# Designing a minibinder against bacterial S-adenosylhomocysteine hydrolase

Target, bacterial S-adenosylhomocysteine hydrolase (possibly a single domain): MKKLQETLLFKMSSRIRRKRNDVLVRQDFLDLGGYDQVGRCLLRLVKEGTLIKIGQGIYVRATLSPIDARPSLPKSLNSLVLEALKKLDIPTGPTAMEIKYNAGNTTQVPTGRVIGVRKRVRRRIGFSGYSMRFEHAD

Starting minibinder: SESDEAELKELMRKTIQAPKEERRRYLLEFLSLARRAIARDGSEELRSKVRREFLQIKIQTDDDVPEPISLPQ

The predicted pose of the binder on its target:
């Protein structure tokens, strides 16, 4: 039992190192092990600092902070959530503010704290007490 | 120092609020000052504060920020 979990952990770690995308979902590993076994390994990888959990079943590959060498997001949370939504087959589009900014109709810079989505997002996605906000995009 | 900390906080604010084309420049200035401030002080309090500020940049912006240059251990 313990030996099989260490083998699964090794296989998952190897896959994480090889993947180009920073966002990983549980489905990315279900060919390697069962749902509960993969879940326990993901939790362990989060505790070890290899992954950061940003939502239910949504993880990102951690990078070392240039400041204190602790686990940190590899890129902006906005970019990571966009990758996650793509993996979840949730189409995105520009927010109303992004449309205005790109058209030159405002000088206010969009901050990326809201993501335009074309389908309902059913799970909370965020980090460190912050939840990404979503607005409908046509 | 308090001067470094105040400047770091301001650079964080500028990075978050700047036009997209300027965010990389402010982030690089933030990282440069952070490295120098840590080299002068090195306290865990300063490192923790700077780490939290860098995280706020990653949480509150929508651009891919350059991956940081590794700091000496």
């Amino acid at each position: 039992m313990k030996k099989l979990q260490e083998t699964l952990l090794f296989k998952m770690s190897s896959r994480i190192r090889r993947k180009r995308n920073d966002v990983l979902v549980r489905q990315d590993f279900l060919d390697l092990g069962g749902y509960d076994q993969v879940g326990r390994c993901l939790l362990r990888l989060v505790k070890e600092g290899t992954l950061i959990k940003i939502g239910q079943g949504i993880y990102v590959r951690a990078t070392l902070s240039p400041i204190d060498a602790r686990p940190s997001l590899p890129k902006s949370l906005n970019s990571l959530v966009l990758e996650a939504l793509k993996k979840l087959d949730i189409p995105t589009g520009p927010t109303a503010m992004e449309i205005k900014y790109n058209a030159g109709n405002t000088t206010q810079v969009p901050t990326g704290r809201v993501i335009g989505v074309r389908k309902r997002v059913r799970r909370r996605i965020g980090f460190s007490g912050y939840s990404m906000r979503f607005e409908h995009a046509d | 120092s308090e001067s470094d900390e105040a400047e770091l906080k301001e650079l964080m604010r500028k990075t978050i609020q700047a036009p997209k084309e300027e965010r990389r420049r402010y982030l690089l200035e933030f990282l440069s000052l952070a490295r120098r401030a840590i080299a002068r002080d090195g306290s865990e309090e300063l490192r923790s504060k700077v780490r939290r500020e860098f995280l706020q940049i990653k949480i509150q912006t929508d651009d891919d920020v350059p991956e940081p240059i590794s700091l000496p251990q």

All structures and outcomes here are computed predictions, and no binding has been measured.

## 1. R23I and I38L

With R23I and I38L, both in the binder's second helix, predicted affinity falls. One mutation removes a positive charge and the other reshapes a hydrophobic side chain. Neither the starting design nor the variant is placed reliably on the target, so contacts cannot explain the loss. The starting design stays.

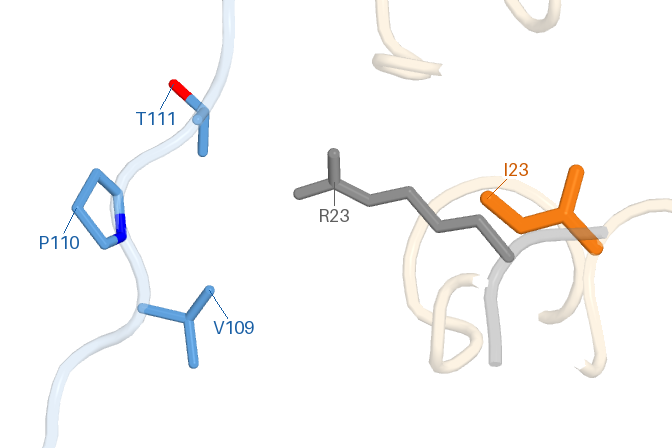
R23I beside target Val109, Pro110 and Thr111, with the old side chain gray, the new one orange and target residues blue. The close-ups each come from a single predicted structure, whose polar contacts are dashed; the text goes by what most predictions agree on, which may be fewer bonds.

## 2. I16E and E44D

Predicted affinity falls with I16E in the first helix and E44D in the third. These replace a hydrophobic side chain with an acid and shorten an existing acid. The placement is still too uncertain to suggest a reason, and neither mutation is kept.

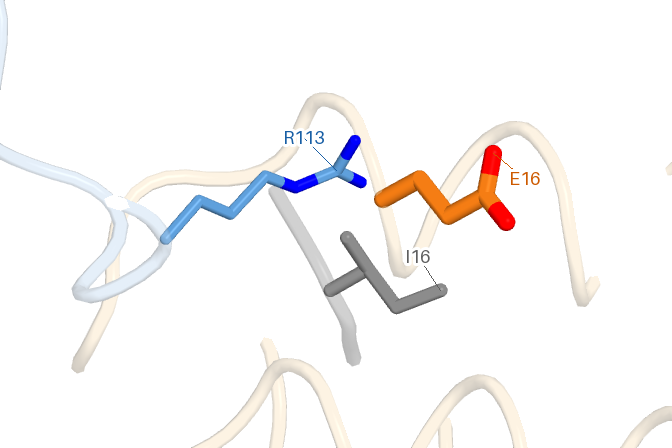
I16E with target Arg113.

## 3. F54E and I59Q

Introducing F54E and I59Q into the third helix makes predicted affinity rise sharply. The binder now has a credible docked position. Its Glu54 rests against target Ile67, while its Gln59 lies against target Asn78 and Gly112 and hydrogen-bonds to their backbones. Trading two hydrophobic side chains for polar ones may help specify an orientation, though their effects cannot be separated. This becomes the best design so far.

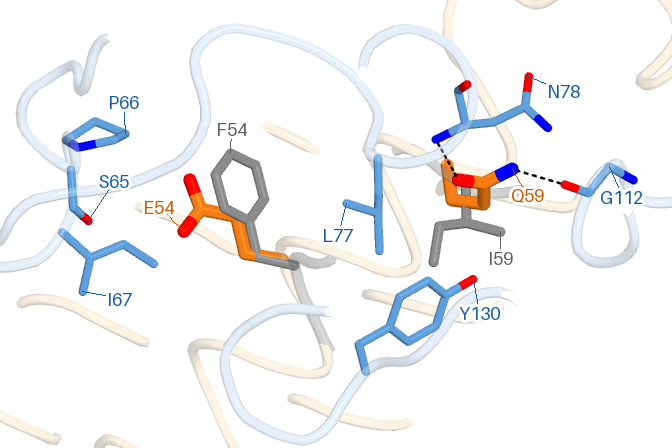
I59Q and F54E near target Ile67, Asn78 and Gly112, with the old binder laid onto the new pose.

## 4. R51Y and L71F

R51Y in the third helix and L71F in the C-terminal tail bring a steep fall in predicted affinity. Beforehand, binder Arg51 leans on target Phe127 and binder Leu71 on target Thr92. Rigid aromatic rings may fit these places poorly, but the variant has no dependable placement in which to check this. It is dropped.

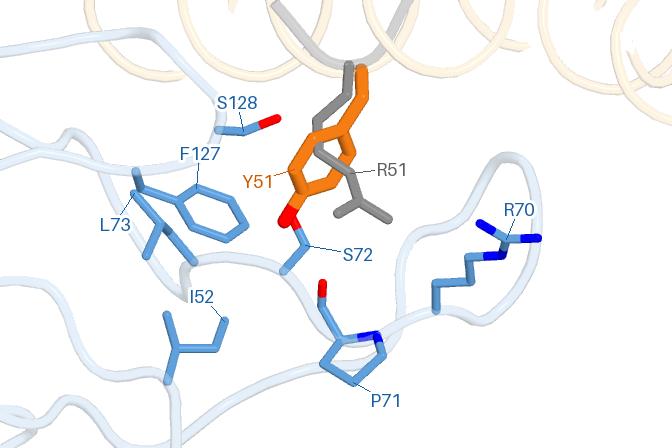
R51Y near target Arg70, Pro71 and Phe127, with the variant laid onto the earlier pose.

## 5. A34W, K58D and S70H

For the variant carrying A34W, K58D and S70H, predicted affinity falls heavily. Binder Ala34, in the second helix, sits against target Ile67, where tryptophan may be too large. Binder Lys58, in the third, donates a hydrogen bond to the target's Leu73 backbone, which aspartate cannot do. The tail's Ser70 has no stable contact to lose. Docking becomes uncertain again, and nothing is retained.

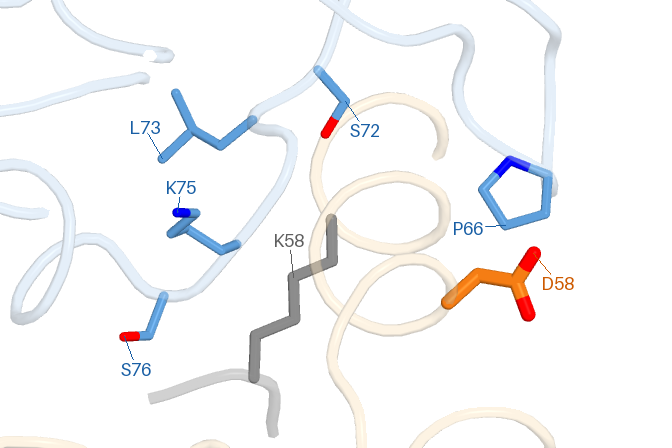
K58D near target Ser72, Leu73 and Lys75, with the variant laid onto the earlier pose.

## 6. L31I, Q59L and I69L

Together, L31I, Q59L and I69L make predicted affinity rise. In the second helix, binder Ile31 keeps leucine's contact with target Ile67 and adds target Pro66. Binder Leu59 gives up glutamine's hydrogen bonds and settles against target Leu77 and Tyr130, plausible partners for a nonpolar side chain. Position 69 in the tail goes from marginal contact to nothing lasting.

The pose also shifts. Binder Phe30 reaches target Ile67 and binder Glu54 hydrogen-bonds to target Ser65, while binder Glu44 and Arg47 lose salt bridges to target Arg70 and Asp68. Better hydrophobic packing may outweigh the lost polar bonds. All three mutations carry forward.

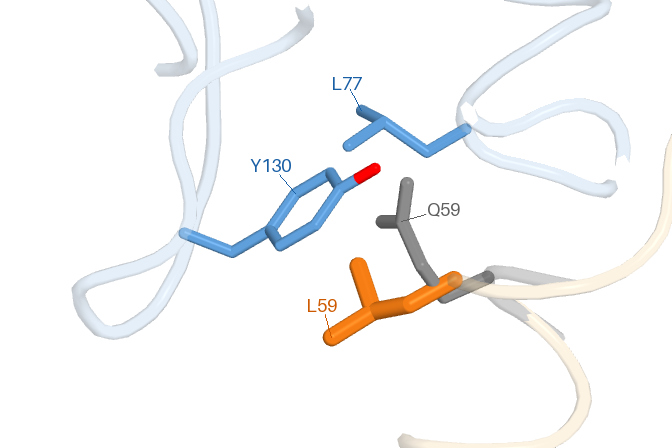
Q59L with target Leu77 and Tyr130, with the old binder laid onto the new pose.

## 7. L55M, K58F and L59E

Predicted affinity falls a long way with L55M, K58F and L59E, all in the third helix. Binder Met55 extends leucine's contact with target Phe127 to target Leu77 and Tyr130, but binder Glu59 leaves those two residues for target Ser76. Binder Phe58 only grazes that serine, losing lysine's hydrogen bonds to target Ser72 and Leu73. An acid probably suits the hydrophobic patch poorly. The shifted pose restores the earlier salt bridges, but the variant is discarded.

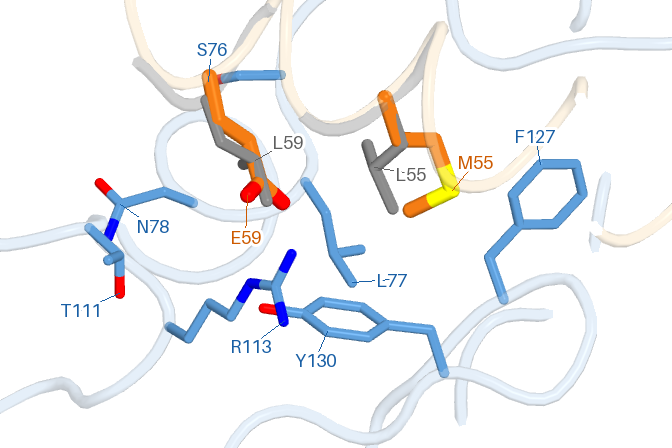
L59E and L55M near target Ser76, Leu77, Phe127 and Tyr130, with the old binder laid onto the new pose.

## 8. I31L and L59A

Pairing I31L with L59A causes a large fall in predicted affinity. Binder Leu31 still meets target Pro66 and Ile67, although its neighbour Phe30 loses Ile67. Binder Ala59 touches target Tyr130 but no longer reaches Leu77, and binder Gln60 loses a hydrogen bond to target Arg113. Thinner packing at both hydrophobic patches is a plausible cause. The best design so far keeps Ile31 and Leu59.

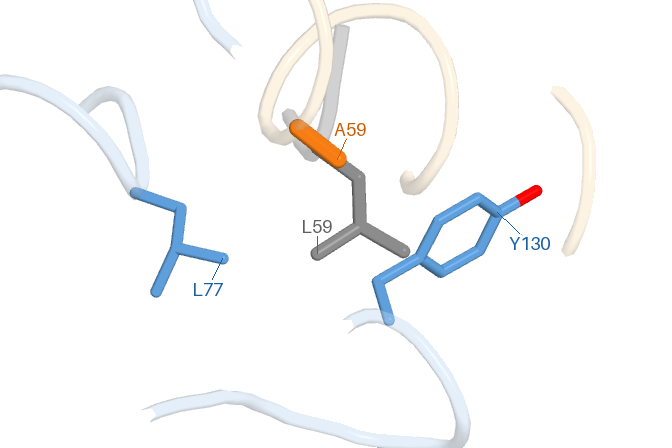
L59A with target Leu77 and Tyr130.

## 9. A34V, I38M and E54K

With A34V, I38M and E54K, predicted affinity falls markedly and the binder can no longer be placed with confidence. All three original side chains meet target Ile67, Ile38 only faintly. Binder Glu54 also hydrogen-bonds to target Ser65 and lies near target Asp68, so lysine might seem a better charge match. Crowding around Ile67 or loss of the serine bond could outweigh that benefit. The variant is set aside.

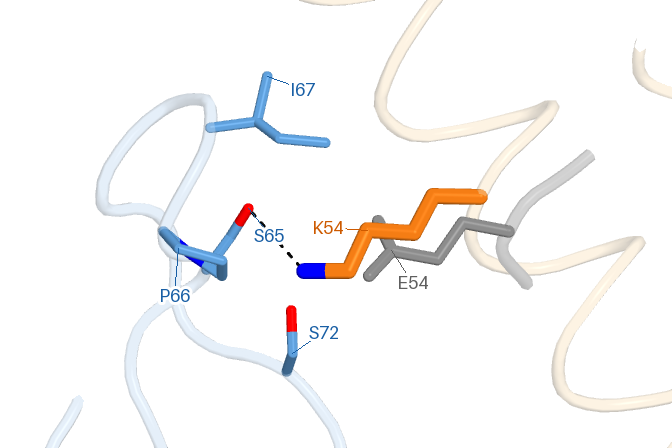
E54K with target Ser65, Pro66, Ile67 and Ser72.

## 10. P66Q, E67D and P68V

Predicted affinity rises when the tail receives P66Q, E67D and P68V. Binder Gln66 lies against target Ser76 and hydrogen-bonds to its backbone, where proline has no lasting contact. Binder Asp67 stays unengaged, and the faint contact at binder position 68 moves from target Thr63 to Pro66. As the pose shifts, binder Asp63 also bonds to target Ser76, and binder Leu69 meets target Pro66. Removing two prolines may free the tail to follow the target's surface. This is now the best design so far.

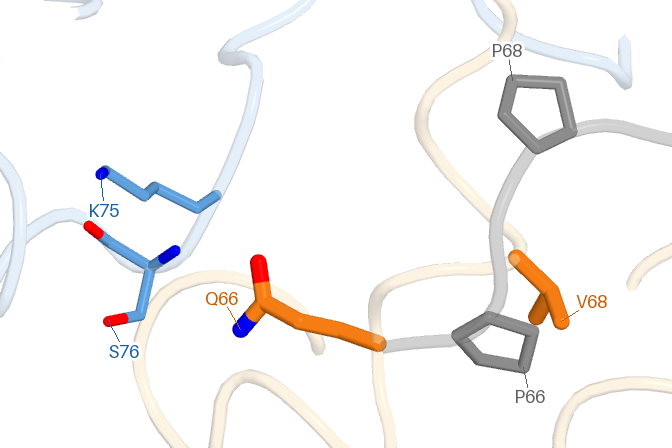
P66Q and P68V with target Lys75 and Ser76, with the old binder laid onto the new pose.

## 11. K58V and L71F

K58V and L71F lead to a fall in predicted affinity. Binder Val58 still touches target Leu73 but cannot make lysine's hydrogen bond. Binder Phe71 keeps its backbone bond to target Leu64 and its contact with target Pro66, yet loses leucine's packing against Leu64. Binder Gln66 also lets go of target Ser76. The ring may seat the tail less well, and neither mutation is adopted.

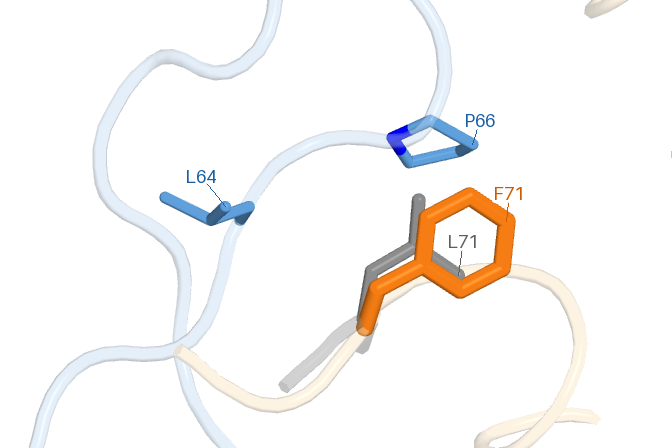
L71F with target Leu64 and Pro66.

## 12. D63K and L71H

Changing the tail by D63K and L71H makes predicted affinity fall steeply. Binder Asp63 hydrogen-bonds to target Ser76 and Ser79, while binder Leu71 holds target Leu64 and Pro66. Neither replacement keeps a stable contact. Lysine cannot accept hydrogen bonds as aspartate does, and histidine is more polar than leucine, so the tail probably loses two anchors. Both original residues stay.

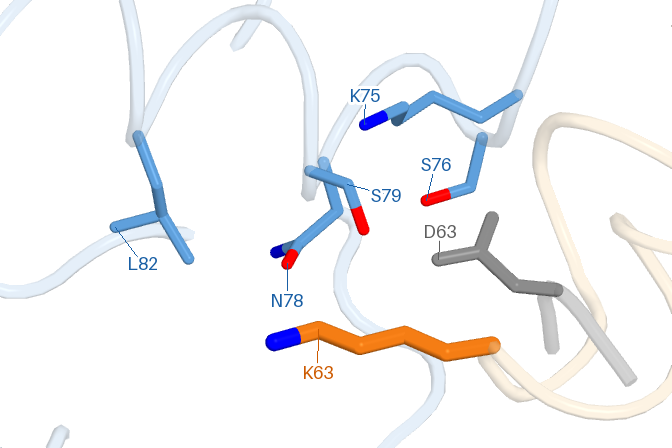
D63K near target Lys75, Ser76 and Ser79.

## 13. I38M and Q73T

A large fall in predicted affinity follows I38M and Q73T. Binder Met38 only brushes the target, much like isoleucine. At the binder's C-terminus, Gln73 hydrogen-bonds to the backbones of target Gly49 and Ala62 and rests against target Thr63 and Leu64. Threonine keeps only the Thr63 contact, probably because it is too short, and other tail contacts loosen too. The variant is not kept.

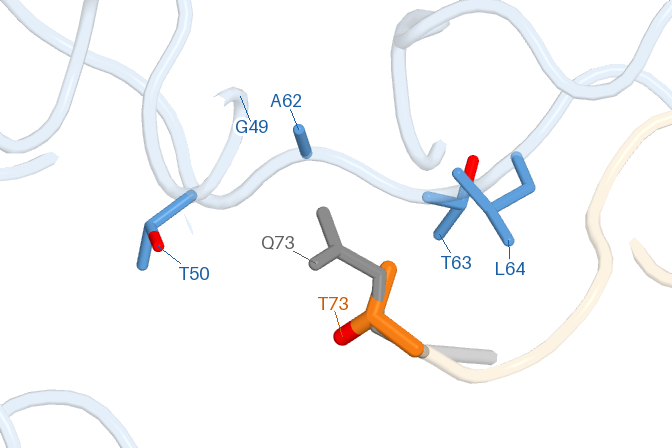
Q73T with target Gly49, Ala62, Thr63 and Leu64.

## 14. K58I, Q60E and Q66E

Predicted affinity falls with K58I, Q60E and Q66E. Binder Ile58 loses lysine's hydrogen bond but lies against target Leu73 and Ser76. Binder Glu60, in the third helix, turns a faint contact with target Arg113 into a salt bridge, and binder Glu66 forms another with target Lys75. However, Glu66 sits near target Asp22, and both it and binder Asp63 lose their bonds to target Ser76. Those costs may exceed the value of the new charge pairs. The best design so far is unchanged.

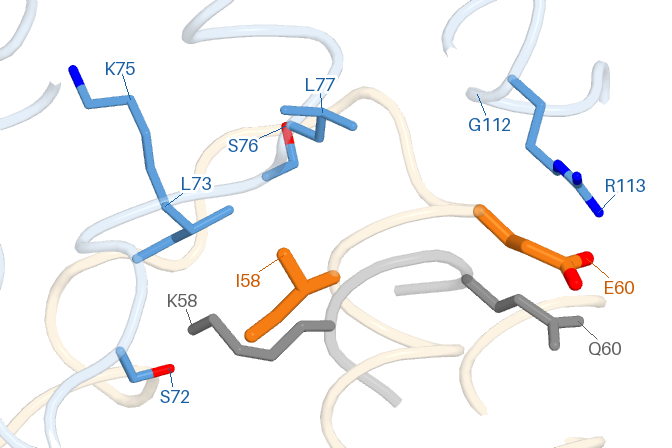
K58I and Q60E with target Leu73, Ser76, Gly112 and Arg113.

## 15. L55A, L59V and Q73N

Shortening three side chains through L55A, L59V and Q73N makes predicted affinity fall. Binder Ala55 still meets target Phe127, and binder Val59 still meets target Leu77 and Tyr130, though with less surface to offer. Binder Asn73 loses all of glutamine's stable contacts despite having the same amide group, which suggests that reach matters here. The longer side chains stay.

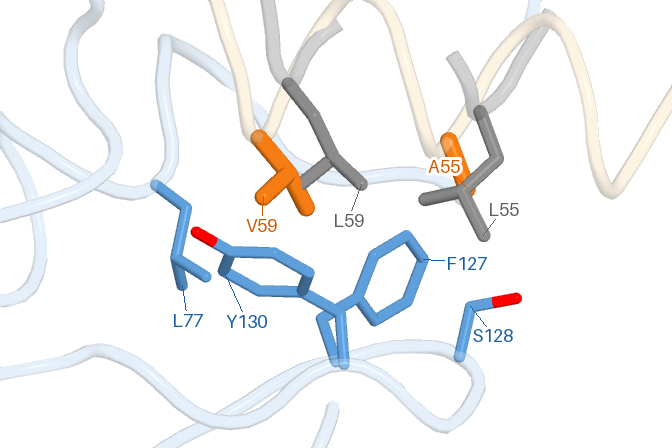
L59V and L55A with target Leu77, Phe127, Ser128 and Tyr130.

## 16. Q60Y, Q66E and L71F

Under Q60Y, Q66E and L71F, predicted affinity falls sharply. Binder Tyr60 makes fuller contact with target Arg113 than glutamine does. Binder Glu66 again leaves target Ser76 for Lys75, and binder Asp63 again loses its Ser76 bonds. Binder Phe71 keeps target Pro66 but loses both packing and backbone bonding with target Leu64. A loosened tail is the likely cost, and the variant is dropped.

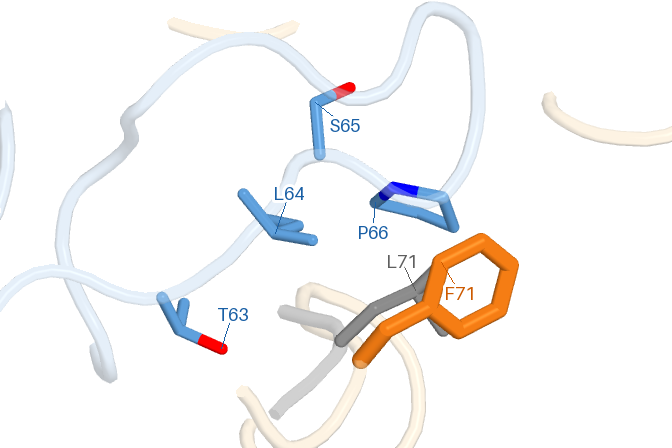
L71F with target Thr63, Leu64, Ser65 and Pro66.

## 17. G42P and K58I

With G42P and K58I, predicted affinity rises. Binder position 42, between the second and third helices, has no lasting target contact either way, but proline may stiffen this loop. Binder Ile58 keeps the packing against target Leu73 without lysine's hydrogen bond. Elsewhere, binder Glu54 regains target Ile67, binder Leu69 bonds to target Ser72, and binder Leu59 loses target Leu77. K58I also appears in variant 14, so the gain may depend on its partner mutations. Both mutations are kept.

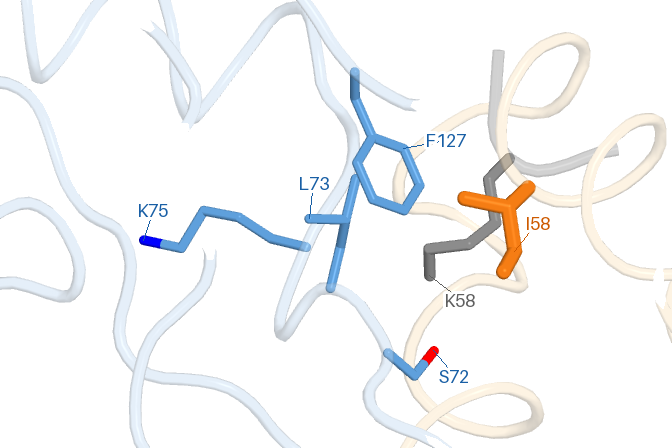
K58I with target Ser72, Leu73, Lys75 and Phe127.

## What the predictions favor

Variant 17 is the best overall, with a confidently modelled interface and predicted affinity far above that of the starting design.

Final sequence: SESDEAELKELMRKTIQAPKEERRRYLLEFISLARRAIARDPSEELRSKVRREELQIILQTDDDVQDVLSLPQ

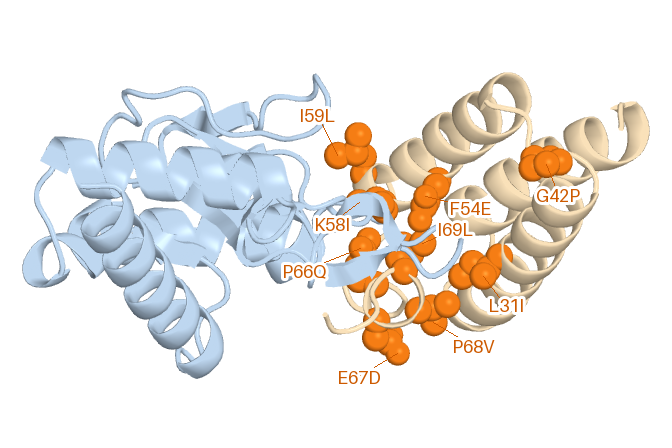
The final complex, with the target pale blue, the binder pale orange and side chains that differ from the start as orange spheres.

The predictions favor enclosing target Ile67 with binder Phe30, Ile31, Ala34, Arg35, Val50 and Glu54. Position 34 appears best kept small, and Glu54 adds a hydrogen bond to target Ser65. Further along the third helix, they favor substantial aliphatic side chains: Leu55 against target Phe127 and Ser128, Ile58 against target Leu73, and Leu59 against target Phe127 and Tyr130.

In the tail, the preferred residues are Asp63 to accept hydrogen bonds from target Ser76 and Ser79, a neutral Gln66 beside target Lys75 and Ser76, Leu71 against target Leu64 and Pro66, and Gln73, long enough to reach the backbones of target Gly49 and Ala62.

The predictions discourage rings at binder position 71, lysine at 54 or 63, an acid at 59 or 66, and shorter side chains at 55, 59 or 73. Added salt bridges do not appear to repay lost packing or a loosened tail. Because every variant combines mutations, each of these single-position preferences is an inference.